Nanobody replacements at the surface of NrdH-redoxin

The target, NrdH-redoxin from Desulfosporosinus: MKHEVIMYTLPLCPYCARAKRFLSSKGILFTEKNILFPGHFKEMRKVTDQIGVPITVVGERILTRFSSAEYEEVFQSK

The starting nanobody: QVQLVETGGGLVQAGGSLRLSCAASGNLADFILVGWYRQAPGKQRELVAAINIGLITDYADSVQGRFTISRDNAKNAVYLQMNSLTPEDTAVYFCNAIRPVPGGGGRLEEYWGQGTQVTVSS

Predicted complex (target, then binder):
């Protein structure tokens, strides 16, 4: 079953750009939430105590920073 | 190293007003998000109000319309105007500021003040 994918980001964030390119290259839809908007930052803080972007939420998984190995593991089809 | 110092707390009667100030030792213009949190005894700390570098704000539902956050980068300060206070507003109020780590790829630095007590009596 597919899960909604949410990514919390900032402008001019290199790891955010890499994470978005990864998802787009695999045709994975996601909702981007720019944490300059205080409401989106508030949401992110409820999900994780990490203080950094990107934060990608998919099902029970919370991915911090960008790691291509971790993203490949999470988003692979089986 | 950035220090945040809150002032303006105290005892006030219900229906009254207080203005909290947060003075920053660093350059406030570097902070993308600044805000006020509060923590009442036995409760979790909650966001009260936040303002971003572009002056976009967010408020807790319980304070919407009564509290106003503002930032003055020239004075290196953040303010919280609190009107129509009730005993349920009694808490320690903390200033918070967030900025990106230079070259950090997306890492953030978070700073907190020591807090200022606000007590609203009936």

The site on the target includes helical residues Tyr15, Pro38, Phe41, Lys42 and Arg45, and loop residues Leu36, Phe37, Ile51 to Val53, and Arg65. Numbering runs sequentially along each chain, without an antibody scheme. All structures and binding changes here are computed, and none is measured. Every replacement is in the nanobody, and each mutant is compared with the template, the best design so far.

1. In CDR2, Asn52 rests against the target's Leu36 and hydrogen-bonds to its backbone. What does N52Q, one carbon longer, do? Prediction: affinity falls sharply. The mutant has no reliable pose, but the longer amide may overshoot its backbone partner.

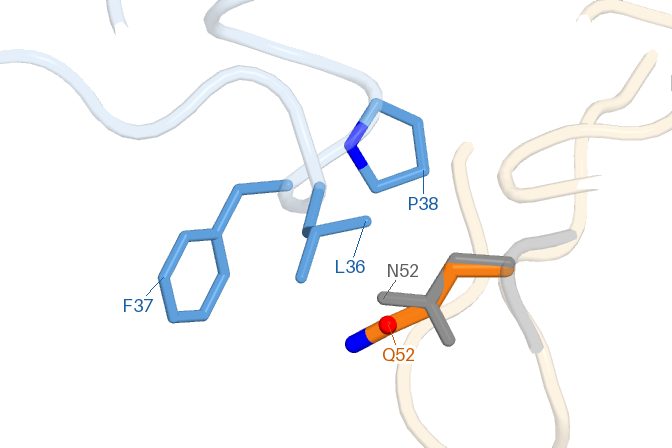
N52Q beside target Leu36, Phe37 and Pro38, with the old side chain gray, the new one orange and the target's residues blue. Only one of the repeated predictions is pictured each time, with dashes for its possible hydrogen bonds; some don't hold up in repeat predictions, and the text doesn't count them.

2. Nearby, Asp58 lies against the target's Pro38. What if D58Y accompanies N52V, which replaces the Leu36 partner? Prediction: affinity drops steeply. The binding geometry is uncertain. Valine's side chain cannot hydrogen-bond and tyrosine adds bulk, so either could be responsible.

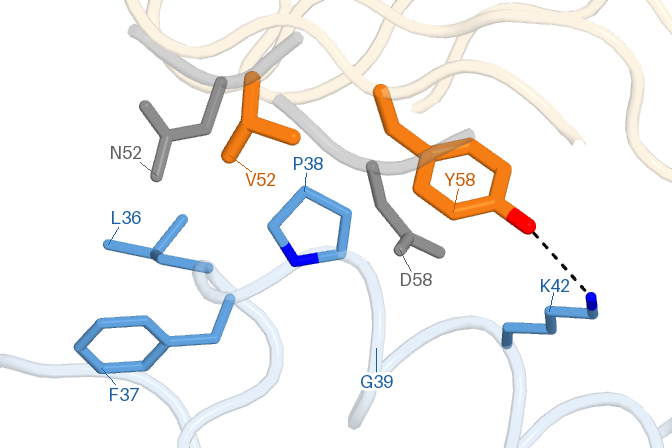
N52V and D58Y near target Leu36, Pro38 and Lys42.

3. In CDR3, Gly105 and Gly106 form backbone-to-backbone hydrogen bonds with the target's Tyr15 and Val53, respectively. How do G105S and G106S fare together? Prediction: affinity decreases. No dependable pose emerges; perhaps the loop needs glycine's conformational freedom.

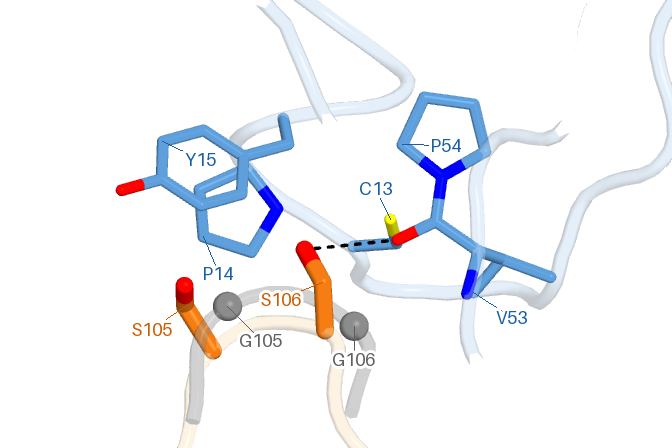
G105S and G106S near target Tyr15 and Val53.

4. What happens when N52S shortens the residue that bonds to the backbone of target Leu36? Prediction: affinity rises. Ser52 keeps both the bond and the packing on Leu36, and also touches Pro38. A compact hydroxyl probably lets CDR2 settle more snugly. This mutant becomes the template.

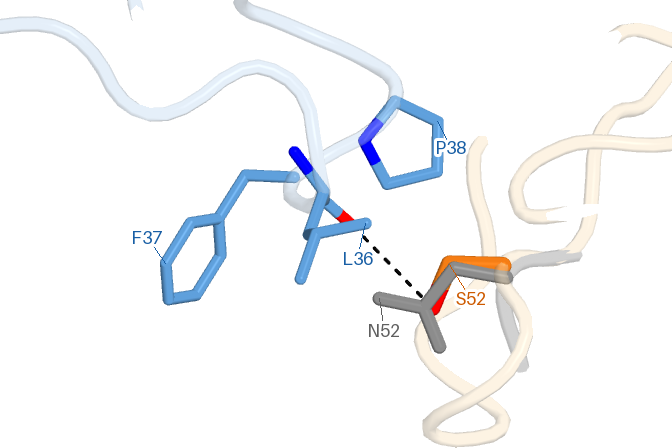
N52S beside target Leu36, Phe37 and Pro38.

5. Ile56 contacts the target's Phe37 and Pro38, while Leu108 covers Ile51 and Gly52 and bonds to Ile51 through the backbone. Do the rings of I56Y and L108H suit these places? Prediction: there is a large fall in affinity. The complex cannot be placed with confidence. Either polar ring might fit poorly where an aliphatic chain sat.

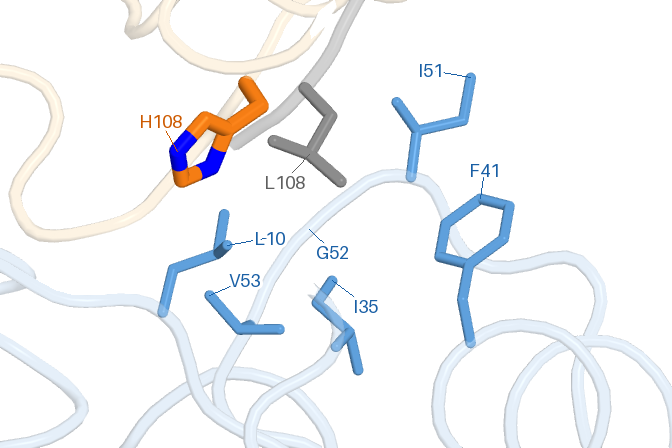
L108H near target Ile51, Gly52 and Val53.

6. Leu33 in CDR1 touches the target's Pro38 and Phe41, and Ala50 in CDR2 also touches Pro38. What comes of moving the bulk with L33G and A50L? Prediction: affinity decreases greatly. Gly33 makes no lasting contact, Leu50 only grazes Phe41, and Ser52 loses its bond to Leu36. Leucine at 50 apparently cannot stand in for leucine at 33.

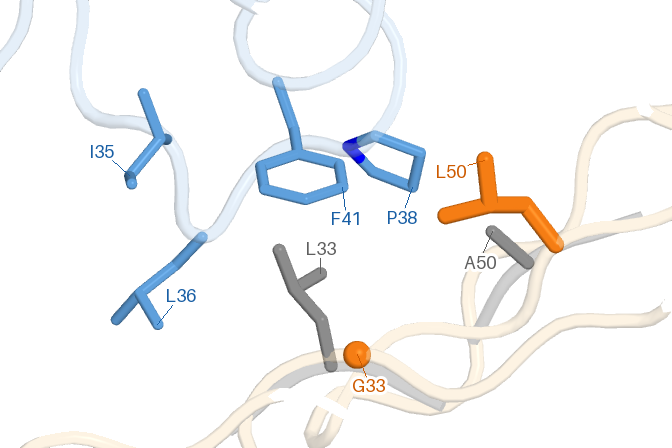
L33G and A50L near target Pro38 and Phe41.

7. Ser52 bonds to the backbone of target Leu36 and touches Pro38. What does a charge do here, in S52D? Prediction: affinity falls a long way. The pose is unresolved. Aspartate is about the size of the original asparagine, so chemistry is the likelier cause: it cannot donate a hydrogen bond to a backbone carbonyl, and its charge is costly to bury.

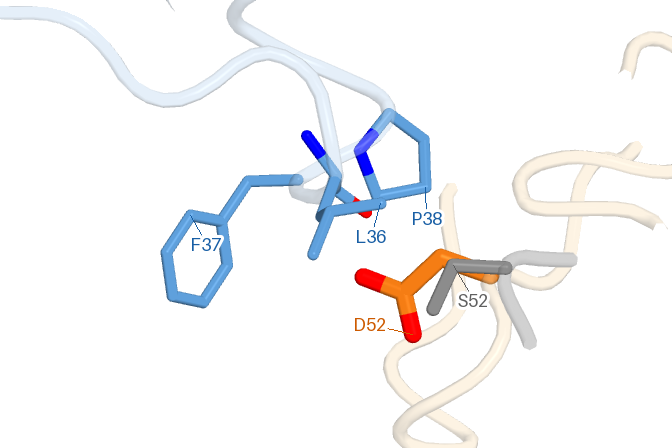
S52D beside target Leu36, Phe37 and Pro38.

8. Leu33 meets the target's Pro38 and Phe41, and Ile56 meets Phe37 and Pro38. What follows from L33I with I56P? Prediction: a steep decrease in affinity. No trustworthy arrangement is found. Proline could distort CDR2, although the effect of reshaping residue 33 cannot be separated out.

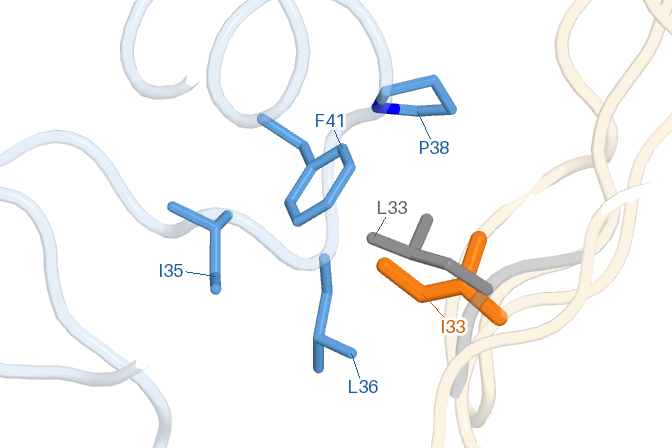
L33I near target Pro38 and Phe41.

9. How does L33F alone fare, putting a ring where leucine meets target Pro38 and Phe41? Prediction: affinity falls. Phe33 keeps those partners and adds Ile35 and Leu36, but the nanobody's Ala50 and Ser52 both lose Pro38. The ring seems to gain its contacts at its neighbours' expense.

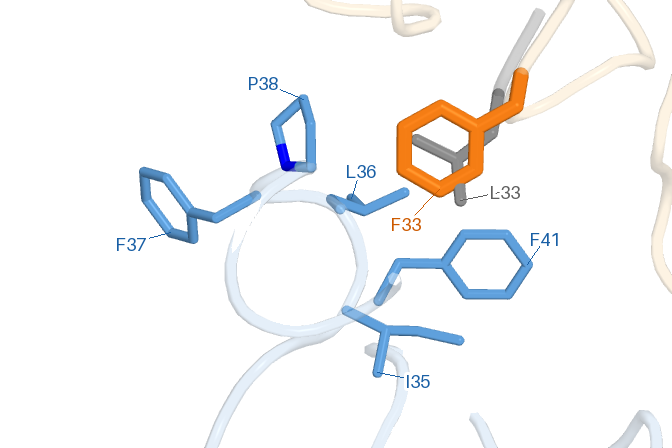
L33F among target Ile35, Leu36, Pro38 and Phe41.

10. Gly106 pairs with the backbone of target Val53. What does G106S do by itself? Prediction: affinity decreases. Ser106 keeps that bond, adds another to Val53 and touches Tyr15, yet Gly105 loses its own bond to Tyr15. The side chain probably shifts the loop, at a cost the new contacts do not repay.

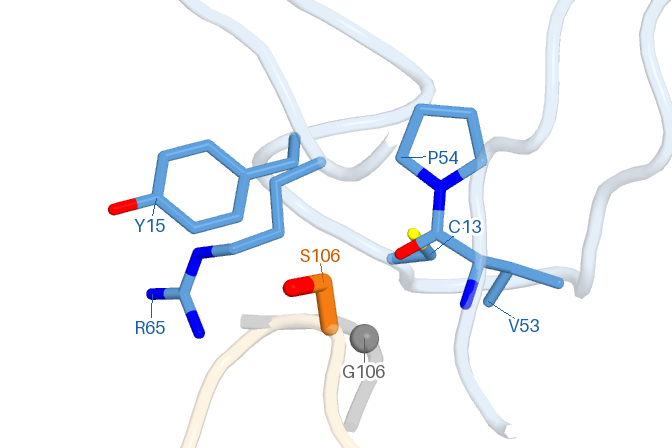
G106S near target Tyr15 and Val53.

11. Thr57 only brushes the target's Pro38, and Arg107 sits close to the target's Arg65. What results from T57E with R107D? Prediction: affinity increases. Asp107 forms a salt bridge with Arg65, while Glu57 has no stable contact. Turning repulsion into attraction is the likely explanation, though neither replacement is tested alone. Both enter the template.

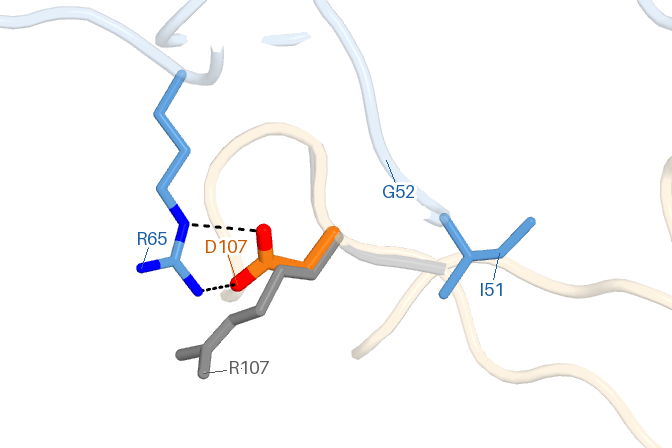
R107D near target Ile51, Gly52 and Arg65.

12. Ile32 in CDR1 lies against the target's Leu10 and Leu36. Does removing one carbon with I32V matter? Prediction: affinity is essentially unchanged. Val32 keeps Leu36 but lets go of Leu10, and Ser52 loses Pro38, suggesting that these contacts contribute little. The template retains Ile32.

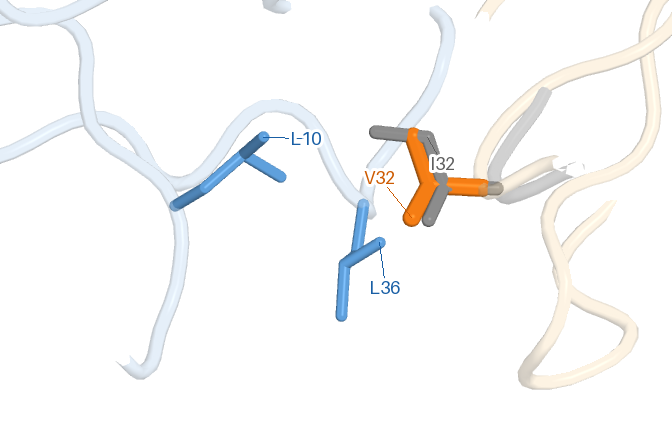
I32V beside target Leu10 and Leu36.

13. Gly105 bonds through its backbone to target Tyr15. What is the effect of G105D? Prediction: affinity falls heavily. Asp105 presses against Pro14 and Tyr15, and the backbone bond disappears. A carboxylate is probably ill suited to this largely nonpolar surface.

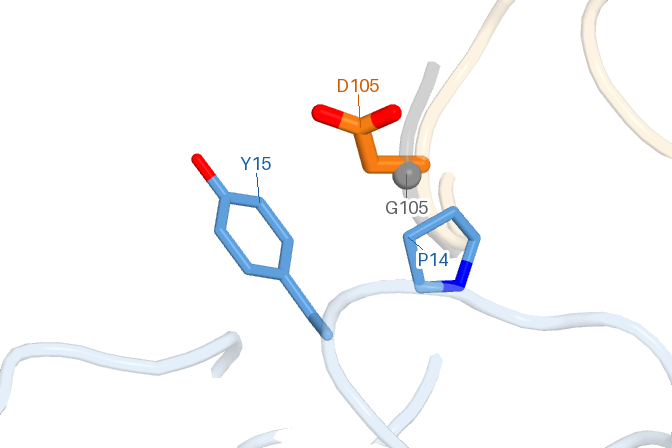
G105D beside target Pro14 and Tyr15.

14. Ala29 has no consistent contact with the target, while Ala50 touches its Pro38. What do A29S and A50T bring? Prediction: affinity rises. Ser29 stays out of contact, while Thr50 reaches both Pro38 and Phe41. Leu33 trades Pro38 for Ile35, Asp58 gains Gly39, and the backbone of Tyr59 bonds to Lys42, although Leu108 loses its bond to Ile51. Threonine plausibly fills a small gap, but its share is not isolated. The template takes both replacements.

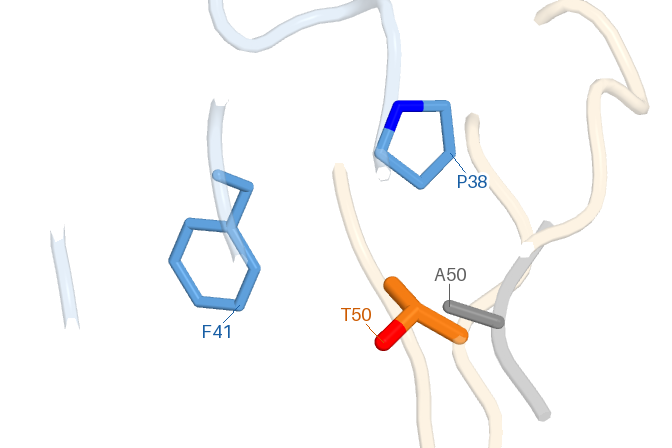
A50T beside target Pro38 and Phe41.

15. Leu33 now contacts the target's Ile35 and Phe41, and Gly105 still bonds to Tyr15. How does L33I combine with G105L? Prediction: affinity decreases. Ile33 keeps both partners, and Leu105 preserves the backbone bond while resting on Pro14 and Tyr15. However, Thr50 and Ser52 lose Pro38, and Asp58 loses Gly39. Either replacement may be nudging CDR2 away.

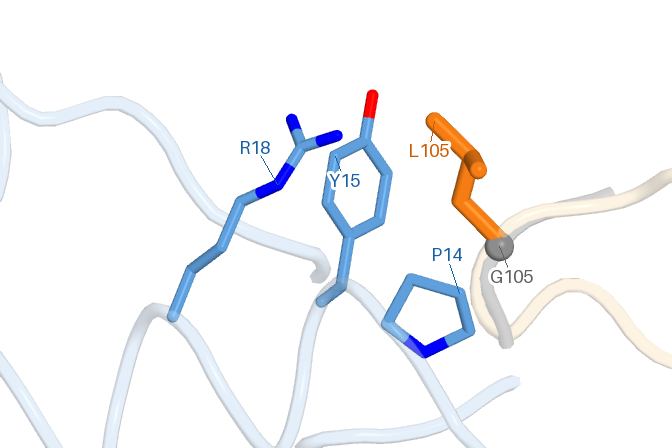
G105L near target Pro14, Tyr15 and Arg18.

16. Asn96 in CDR3 scarcely reaches the target's Arg45, and Asp107 pairs with Arg65. What happens with N96M and D107S? Prediction: affinity drops markedly. Met96 gains Phe41, but Ser107 merely skims Ile51 to Val53 and the salt bridge is gone. The nanobody's framework Tyr37 also loses its hydrogen bond to Arg45, and Leu33 loses Ile35. Both the missing charge and crowding by methionine may contribute.

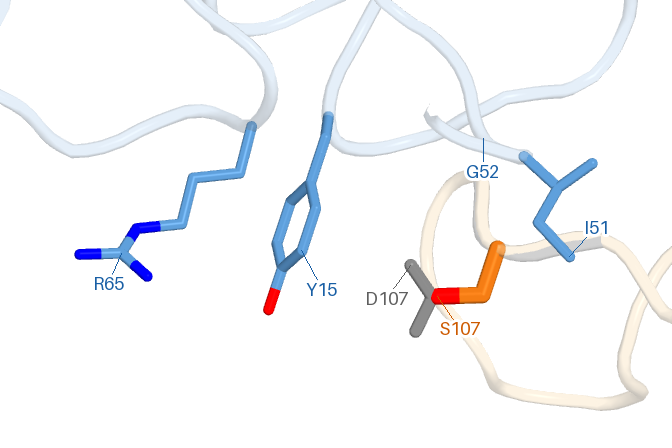
D107S near target Ile51, Gly52 and Arg65.

17. Leu108 covers the target's Ile51 and Gly52, and Glu110 forms a salt bridge with Arg45. Where do L108P and E110S lead? Prediction: affinity decreases sharply. The pose is too uncertain to read. Proline may bend CDR3 away, and serine lacks the charge to pair with Arg45.

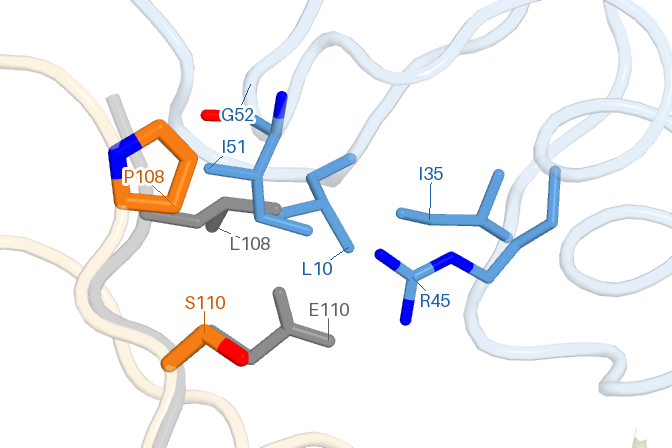
L108P and E110S, laid onto the template's pose, near target Arg45, Ile51 and Gly52.

The best design overall is mutant 14, carrying A29S, A50T, N52S, T57E and R107D. Its modelled interface is confident, and its predicted affinity is far above that of the start.

Its sequence: QVQLVETGGGLVQAGGSLRLSCAASGNLSDFILVGWYRQAPGKQRELVATISIGLIEDYADSVQGRFTISRDNAKNAVYLQMNSLTPEDTAVYFCNAIRPVPGGGGDLEEYWGQGTQVTVSS

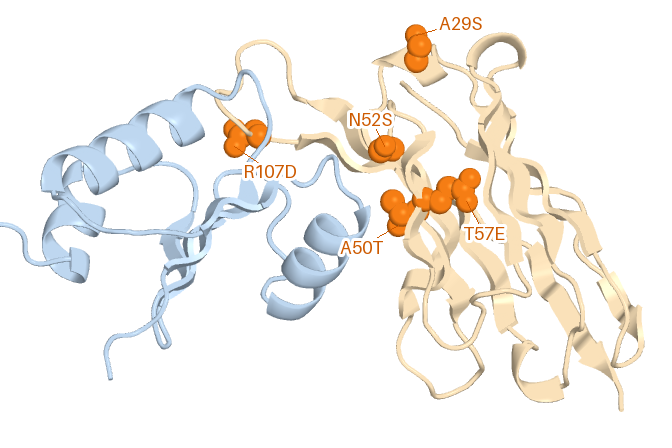
The final complex, with the target pale blue, the nanobody pale orange and the side chains that differ from the start as orange spheres.

What, then, does this target want from a binder? Around its Leu36, Pro38 and Phe41, the predictions favor closely fitted side chains of modest size: leucine at nanobody position 33, threonine at 50 and a small, neutral hydrogen-bond donor, serine, at 52. Isoleucines at 56 and 98 complete the packing, and position 32 accepts isoleucine or valine. Beside the target's Tyr15 and Val53, they favor glycines at 105 and 106 for backbone pairing, with Leu108 covering Ile51.

The target's positive residues are met by acids in the favored design: Asp107 pairs with Arg65, Glu110 with Arg45 and Asp58 with Lys42, while Tyr37 adds a hydrogen bond to Arg45. The predictions argue against aspartate at 52 or 105, a longer amide at 52, a ring at 33 and, less directly, a positive charge facing Arg65. Prolines at 56 and 108 also fare badly, though only in paired replacements. Extra contacts at one position are a poor bargain when they pull its neighbours off the target.